The target is an NADPH-dependent FMN reductase-like domain-containing protein from Pseudomonadota.

Target sequence: MRNLLIVSHVPSDNTLQLAQWVVSGAGSGKVKVEFTRPLQTGPEQVLSADGIILGTTENFGYMSGAMKDFFDRIYYACLEETRGLPYALFIRAGQDGQGAKTSIERIVTGLGWRAVQEPLICKGDVSQFQEPCHQLGALMAMGLEQAIF

Starting nanobody (VHH), numbered sequentially along the chain: QVQLVESGGGLVQPGGSLRLSCAASGFSFSSEDISEVGWFRQAPGQGLEAVAAIDGYSGSTYYADSVKGRFTISRDNSKNTLYLQMNSLRAEDTAVYYCAADGENLWDNPDDVDYWGQGTLVTVSS

Predicted structure:
Amino acid sequence: MRNLLIVSHVPSDNTLQLAQWVVSGAGSGKVKVEFTRPLQTGPEQVLSADGIILGTTENFGYMSGAMKDFFDRIYYACLEETRGLPYALFIRAGQDGQGAKTSIERIVTGLGWRAVQEPLICKGDVSQFQEPCHQLGALMAMGLEQAIF
Amino acid sequence: QVQLVESGGGLVQPGGSLRLSCAASGFSFSSEDISEVGWFRQAPGQGLEAVAAIDGYSGSTYYADSVKGRFTISRDNSKNTLYLQMNSLRAEDTAVYYCAADGENLWDNPDDVDYWGQGTLVTVSS
């Protein structure tokens, strides 16, 4: 059974709700799903993952500090061993989400991770993002199950 | 019961200094559930303006262009208090100053902020 790691910064009820919808969507496939927060996630979990979903707030035109801390701790340990890792990204945006998107893309390009879809930008009322978040989780889980990724 | 309580406002002459304080209760400024903390201001008849903020995790500071070099934001986690040191004050700094804290995005989205203080008035006048 493939391993799907969901690493999401969830500092609010809104961000937790988005992450929960992603996790619910990931239940659509026969994969082992682990949901964890950036500050509690280390290289061993990333090295064991067959796919990864990243969740962040956009803060000061960048990813959250917690997500940056995660990348700082895992980058060199995972660099040679995770090339081609399929990933997806959702962003809780205050503005347009482009700063957070760009900041993460810079790092994952260096790691050689492969995006499975465009980042999901969640601005405004989170209720409108129930279906997109569910579909993001489902796409990753089913793609891993069927070995498309 | 989350509360933010500002203090330190008052009347000051141009070129003077004030230090504002914001004491938090019901949560910690250092909580991983607080992504941004900061100060906003509203001058009479004007909209809300971001003044200064701290990234809740990294501690990096950010300032509006109008206050850079004159204002310094800081926090003391042991006292659960946010500060704004205002130097070289000008008449255009006259405003009600509000402390704020948010789990998501404070700087870019003040209309959806989790916690606001009641405000403290700063008047800069001869």

Every structure and effect described here was predicted by computation, and none was measured.

The first step, S35E in the binder's CDR1, decreased predicted affinity. Ser35 had only grazed the target's His9, Pro11, Thr57 and Asn59, and the glutamate variant could not be placed reliably. A longer, charged side chain may have been hard to accommodate there. The starting design remained the template, the best design so far on which each step was built.

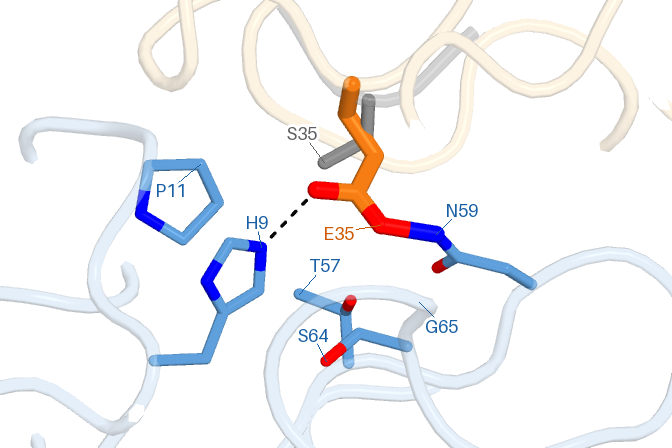
S35E is shown near target His9, Pro11, Thr57 and Asn59, with the old side chain in gray, the new one in orange and target residues in blue. Dashes in these pictures mark polar contacts in a single prediction; the description keeps to bonds found in a majority of the models.

With D33I/N105A, the modelled interface deteriorated sharply. Asp33 in CDR1 had rested against target Pro11, while Asn105 in CDR3 had hydrogen-bonded to the backbone of target Glu58 and Arg92 and touched Gly94. No dependable complex emerged. Alanine cannot form side-chain hydrogen bonds, a plausible cost, but the effects of the two mutations were not separated.

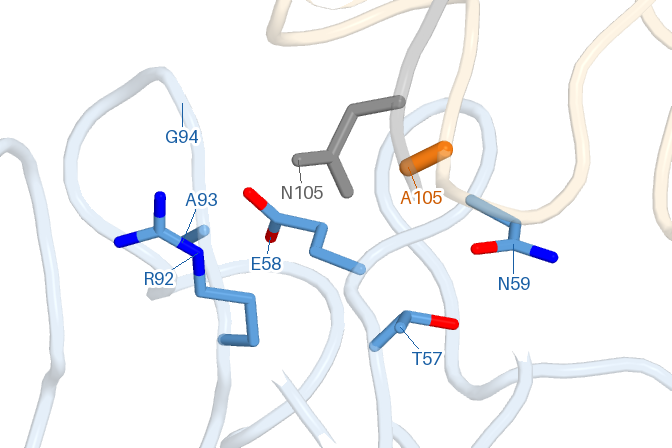
N105A is shown among target residues that include Glu58, Arg92 and Gly94.

G103H, in CDR3, was far inferior by the score. Gly103 had made only glancing contact with target Pro11 and Thr57, and the variant's position on the target was uncertain. The histidine ring may have needed more room than was available, or the loop may have relied on glycine's backbone freedom.

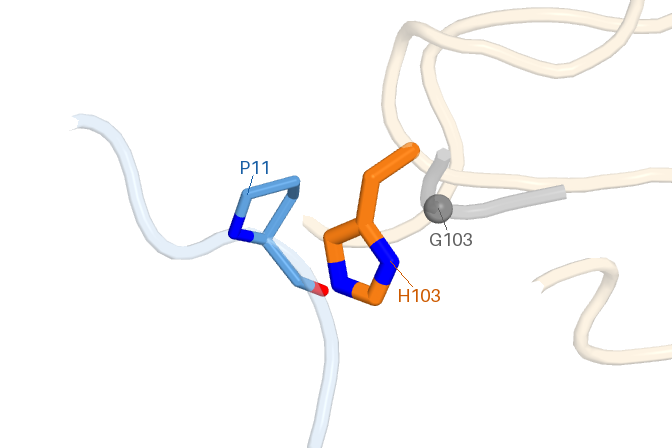
G103H is shown beside target Pro11.

Predicted affinity decreased with L106G, also in CDR3. Leu106 had no consistent contact with the target, and the variant gave no trustworthy binding geometry, so contacts did not explain the result. Glycine may have loosened the loop between the binder's Asn105 and Trp107, both of which touched the target.

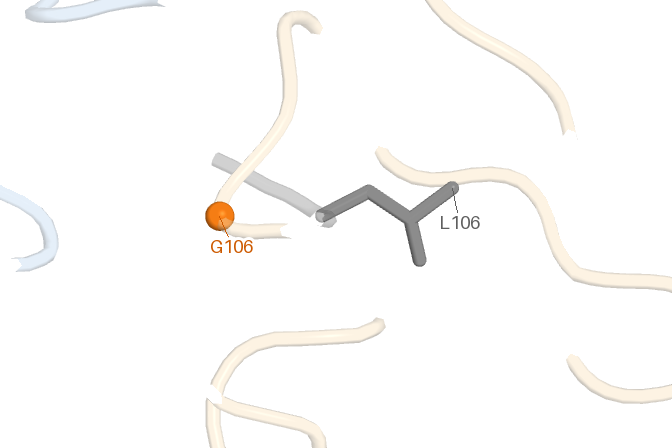
L106G is shown with the variant overlaid on the earlier design's pose, with no target residue close enough to draw.

The next step paired Y57F in CDR2 with D111E in CDR3, and the modelled interface improved. Phe57 kept the tyrosine's packing against target Leu39, Gly65, Ala66 and Asp69 but gave up its hydrogen bond to Asp69. Binder residue 111 had no lasting target contact before or after. The hydrogen bond therefore appeared dispensable on this largely nonpolar patch, although the gain could not be assigned to either mutation alone. Y57F/D111E became the template.

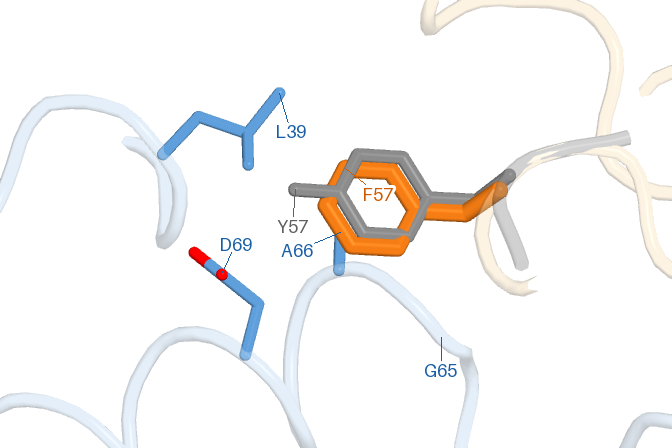
Y57F is shown against target Leu39, Gly65, Ala66 and Asp69.

Y62W/N109S greatly decreased predicted affinity. Tyr62 in CDR2 had leaned on target Phe60, and Asn109 in CDR3 had just brushed target Ala93 and Gly94. The variant could not be positioned with confidence. Tryptophan might have crowded the binder side chains gathered around Phe60, though the serine could also have contributed.

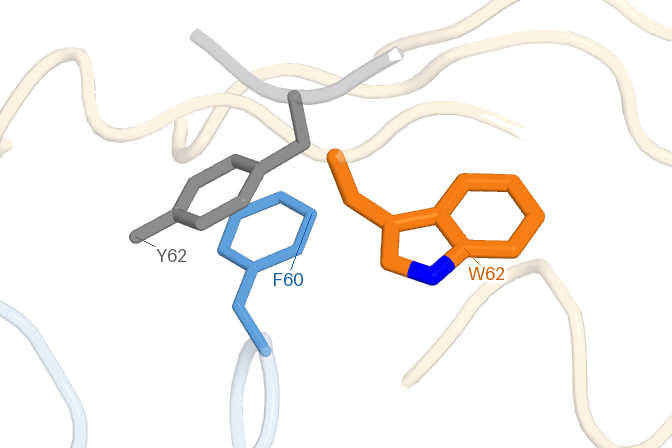
Y62W is shown next to target Phe60.

D55E, in CDR2, was superior by the score. Asp55 had packed against target Phe60, and Glu55 kept that contact while adding a hydrogen bond to the backbone of target Gly65. Since the charge was unchanged, the likely benefit was reach, with an extra methylene bringing the carboxylate up to the backbone. Glu55 was carried into the template.

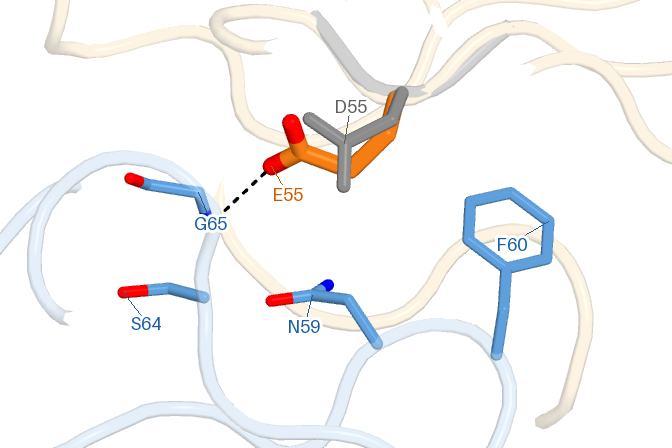
D55E is shown with target Asn59, Phe60, Ser64 and Gly65.

At the same position, E55T made the modelled interface deteriorate badly. Where Glu55 had spanned target Phe60 and the Gly65 backbone, the threonine variant yielded no reliable arrangement. Its short, branched, neutral side chain probably could not supply the same reach or hydrogen bonding, and the template kept glutamate.

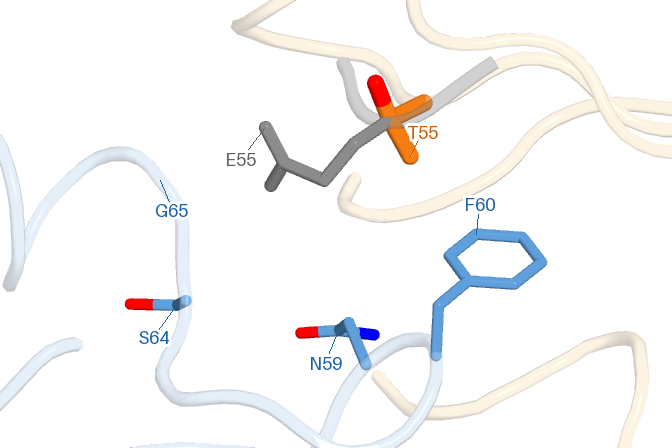
E55T is shown with target Asn59, Phe60, Ser64 and Gly65.

Predicted affinity increased with F57V. In the template, Phe57 had lain against target Leu39, Gly65 and Asp69. Val57 covered Leu39, Gly65 and Ala66 and no longer reached Asp69, while the binder's Asp33 regained contact with target Pro11. A compact hydrophobic side chain seemed to fit this patch without pressing a nonpolar ring against a carboxylate. Val57 joined Glu55 and Glu111 in the template.

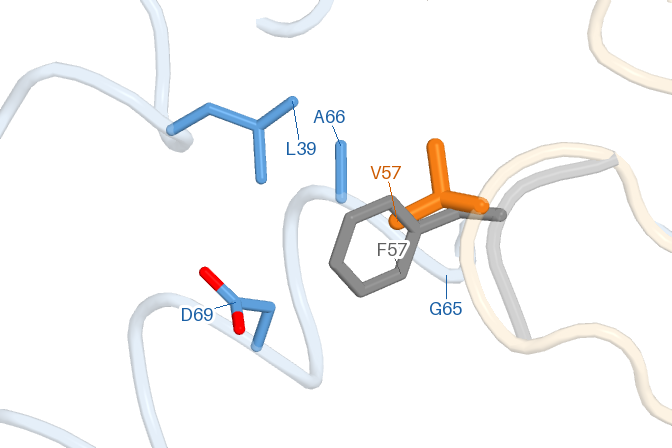
F57V is shown against target Leu39, Gly65, Ala66 and Asp69.

D108S, in CDR3, was inferior by the score. Asp108 had sat near the like charge of target Glu58 while packing against Gly94 and Gln95. Serine removed that apparent repulsion but touched only Gln95, and the binder's Glu104 gained contact with target Thr15. The lost packing on Gly94 may have mattered more than the relief of charge.

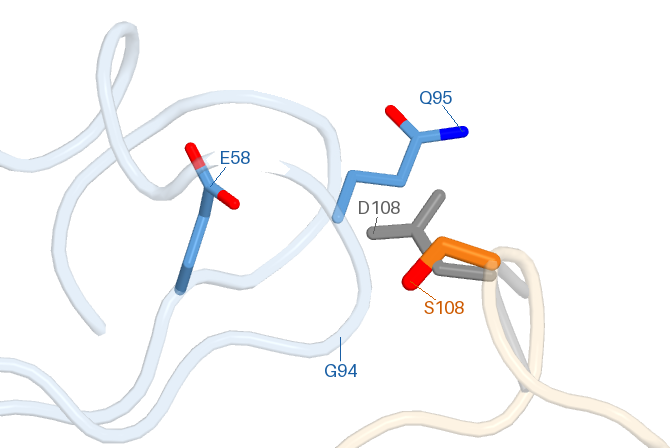
D108S is shown near target Glu58, Gly94 and Gln95.

S35E/V57Y brought a large decrease in predicted affinity. Ser35 by now hydrogen-bonded to target His9. Glu35 bonded to His9, Thr57 and Asn59, and Tyr57 restored the bond to target Asp69. Elsewhere, the binder's Glu55 gained a bond to target Asn59, but Glu36 and the Glu104 backbone lost theirs, and Asp33 left target Pro11. The new bonds seemed to displace more valuable ones, with neither mutation's share established.

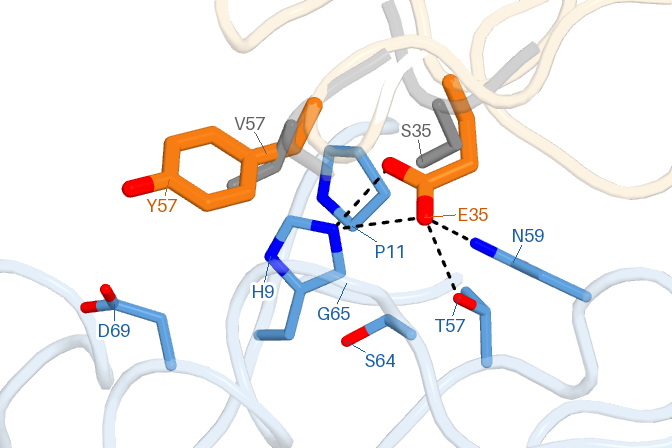
S35E/V57Y is shown with target residues including His9, Thr57, Asn59 and Asp69.

The modelled interface deteriorated markedly with S58G in CDR2. Ser58 had only skimmed target Gly65, and glycine made no steady contact. Further losses were remote: the binder's Asp33 came off target Pro11, and Asn105 lost both its bond to the target's Glu58 backbone and its contact with Gly94. A more flexible CDR2 may have changed how the whole nanobody sat.

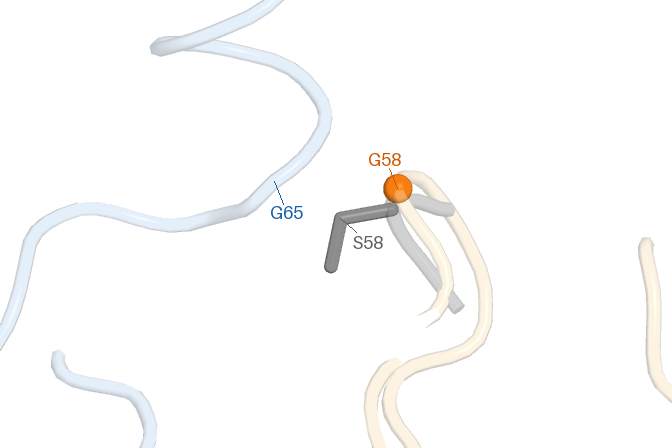
S58G is shown beside target Gly65.

Y62F/D108T was inferior to the template by the score. Phe62 still met target Phe60, whereas Thr108, like serine before it, retained target Gln95 and lost Gly94. The binder's Asn105 also left Gly94, which Asn109 now touched. The resemblance to D108S suggested a cost at position 108, but the value of the Tyr62 hydroxyl remained unresolved.

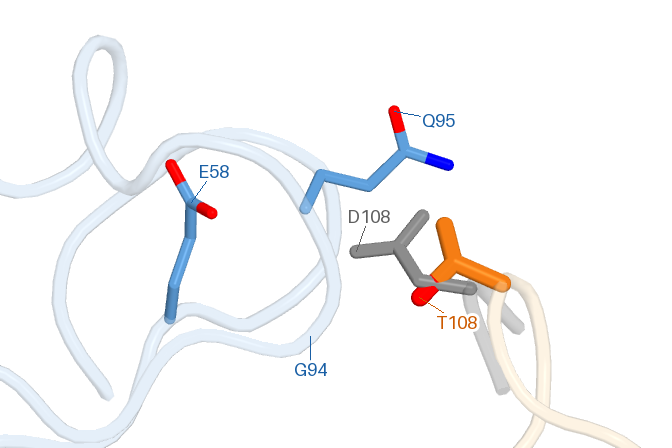
D108T is shown near target Glu58, Gly94 and Gln95.

V57I left predicted affinity essentially unchanged. Isoleucine covered target Leu39, Gly65 and Ala66 as valine had, and the binder's Glu104 picked up contact with target Thr15. The patch appeared to accept either branched aliphatic residue, with no evident reward for the extra carbon. Valine stayed in the template.

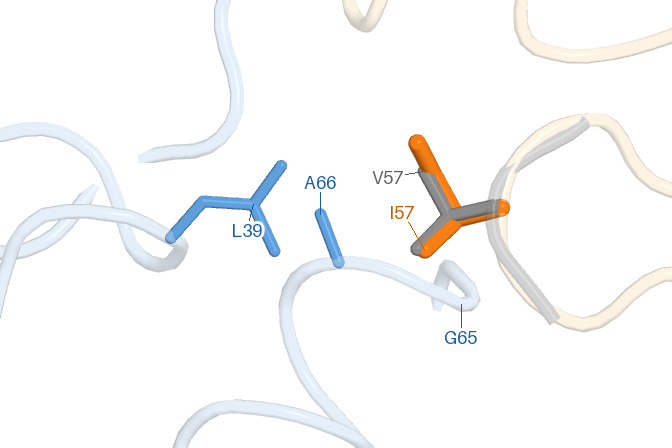
V57I is shown against target Leu39, Gly65 and Ala66.

The combination S35E/G103H was far inferior by the score. Glu35 again hydrogen-bonded to target His9, Thr57 and Asn59, and His103 pressed against target Ser12, where glycine had scarcely reached Pro11. Meanwhile, the binder's Asn105 lost its hold on target Glu58 and Gly94. Each mutation had already fared poorly alone, consistent with both positions needing small residues.

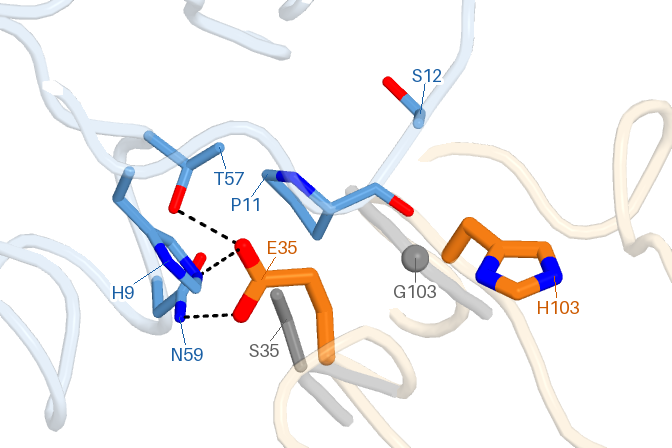
S35E/G103H is shown with target His9, Pro11, Ser12, Thr57 and Asn59.

After V57Y/N105G, predicted affinity decreased steeply. Tyr57 bonded to target Asp69 but lacked valine's contact with Ala66. Gly105 hardly touched the target, giving up asparagine's bond to the Glu58 backbone and its packing on Gly94. The binder's Glu32 and Glu55 gained bonds to target His9 and Asn59, respectively, while Ser35 and Glu36 lost theirs to the same partners. Either mutation could have driven this rearrangement.

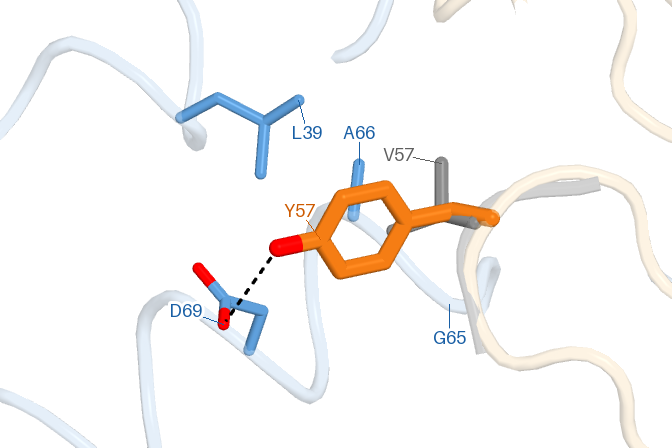
V57Y is shown against target Leu39, Gly65, Ala66 and Asp69.

With E55Q, the modelled interface deteriorated. Gln55 still packed against target Phe60, but its hydrogen bond went to the backbone of Met63 instead of Gly65. Because glutamine is about as long as glutamate, reach alone seemed insufficient. The carboxylate's charge or its pairing with Gly65 probably mattered too.

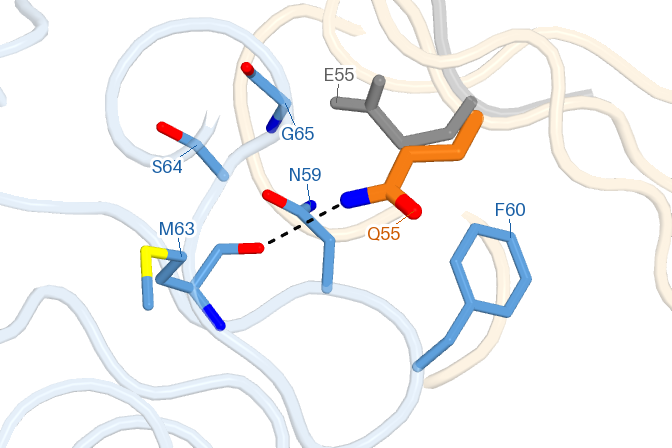
E55Q is shown with target residues including Phe60, Met63 and Gly65.

E36L/Y62L, spanning CDR1 and CDR2, was much inferior by the score. Both leucines kept contact with target Phe60, but Leu36 could only pack against Asn59, to which Glu36 had also hydrogen-bonded. The binder's Glu104 lost its backbone bond to Asn59, Glu55 gained a bond to that residue, and Ser35 switched to it from target His9. Hydrophobic contact apparently did not replace the original polar network, although losing the aromatic ring at position 62 may also have hurt.

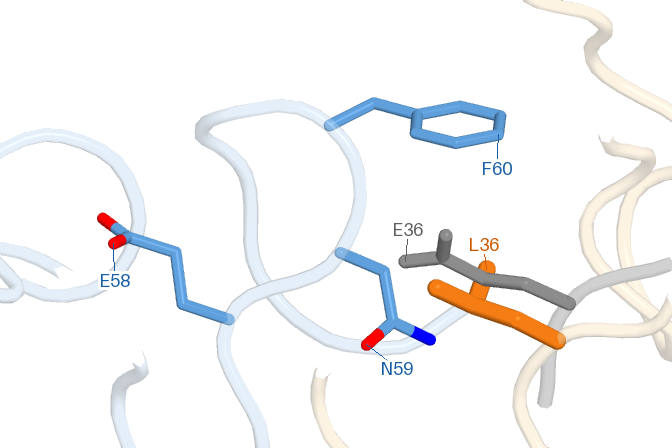
E36L is shown near target Glu58, Asn59 and Phe60.

The best design overall was the template produced by the F57V step. It carried D55E/Y57V/D111E relative to the start, was far superior to it by the score, and had a confidently predicted interface.

Final sequence: QVQLVESGGGLVQPGGSLRLSCAASGFSFSSEDISEVGWFRQAPGQGLEAVAAIEGVSGSTYYADSVKGRFTISRDNSKNTLYLQMNSLRAEDTAVYYCAADGENLWDNPEDVDYWGQGTLVTVSS

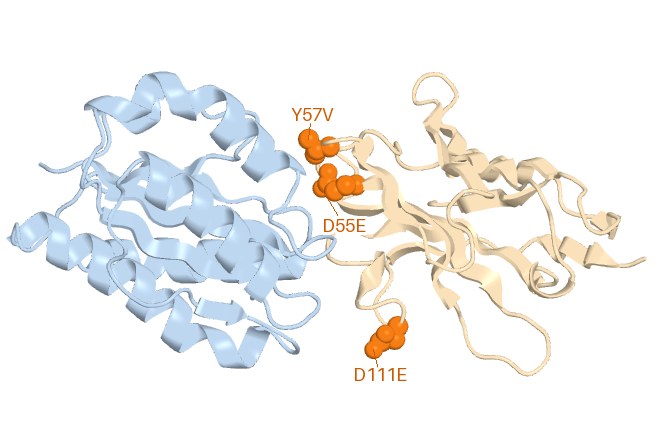
The whole final complex is shown with the target in pale blue, the binder in pale orange and the side chains that differ from the start as orange spheres.

The predictions favored a binder that surrounded target Phe60 with Glu36, Ala53, Glu55, Tyr62 and Trp107. The clearest preferences lay in CDR2. Position 55 did best with glutamate, which reached the target's Gly65 backbone and outperformed aspartate, glutamine and threonine. Position 57 did best with valine or isoleucine, rather than an aromatic ring, against target Leu39, Gly65 and Ala66.

Around that core, the favored models kept a polar network. Binder Ser35 bonded to target His9, Glu36 to Asn59, and Asn105 to the Glu58 backbone, while binder Asp108 packed against Gly94 and Gln95 despite a nearby like charge. Binder Glu104 bonded to target Ser12, Asn14 and Asn59 and formed a salt bridge with Arg92, and binder Glu32 and Asp33 paired with target Arg37. Glu32, Ala53, Glu104 and Trp107 were never mutated, so their importance was inferred from contacts alone.

The predictions disfavored larger residues in place of the binder's Ser35 or Gly103, glycine at 58 or 106, and serine at 108. Paired mutations that replaced Glu36, Tyr62 or Asn105 also fared poorly. Added hydrogen bonds were no guarantee of higher predicted affinity, particularly when they came at the expense of existing contacts with target Glu58, Asn59 and Gly94.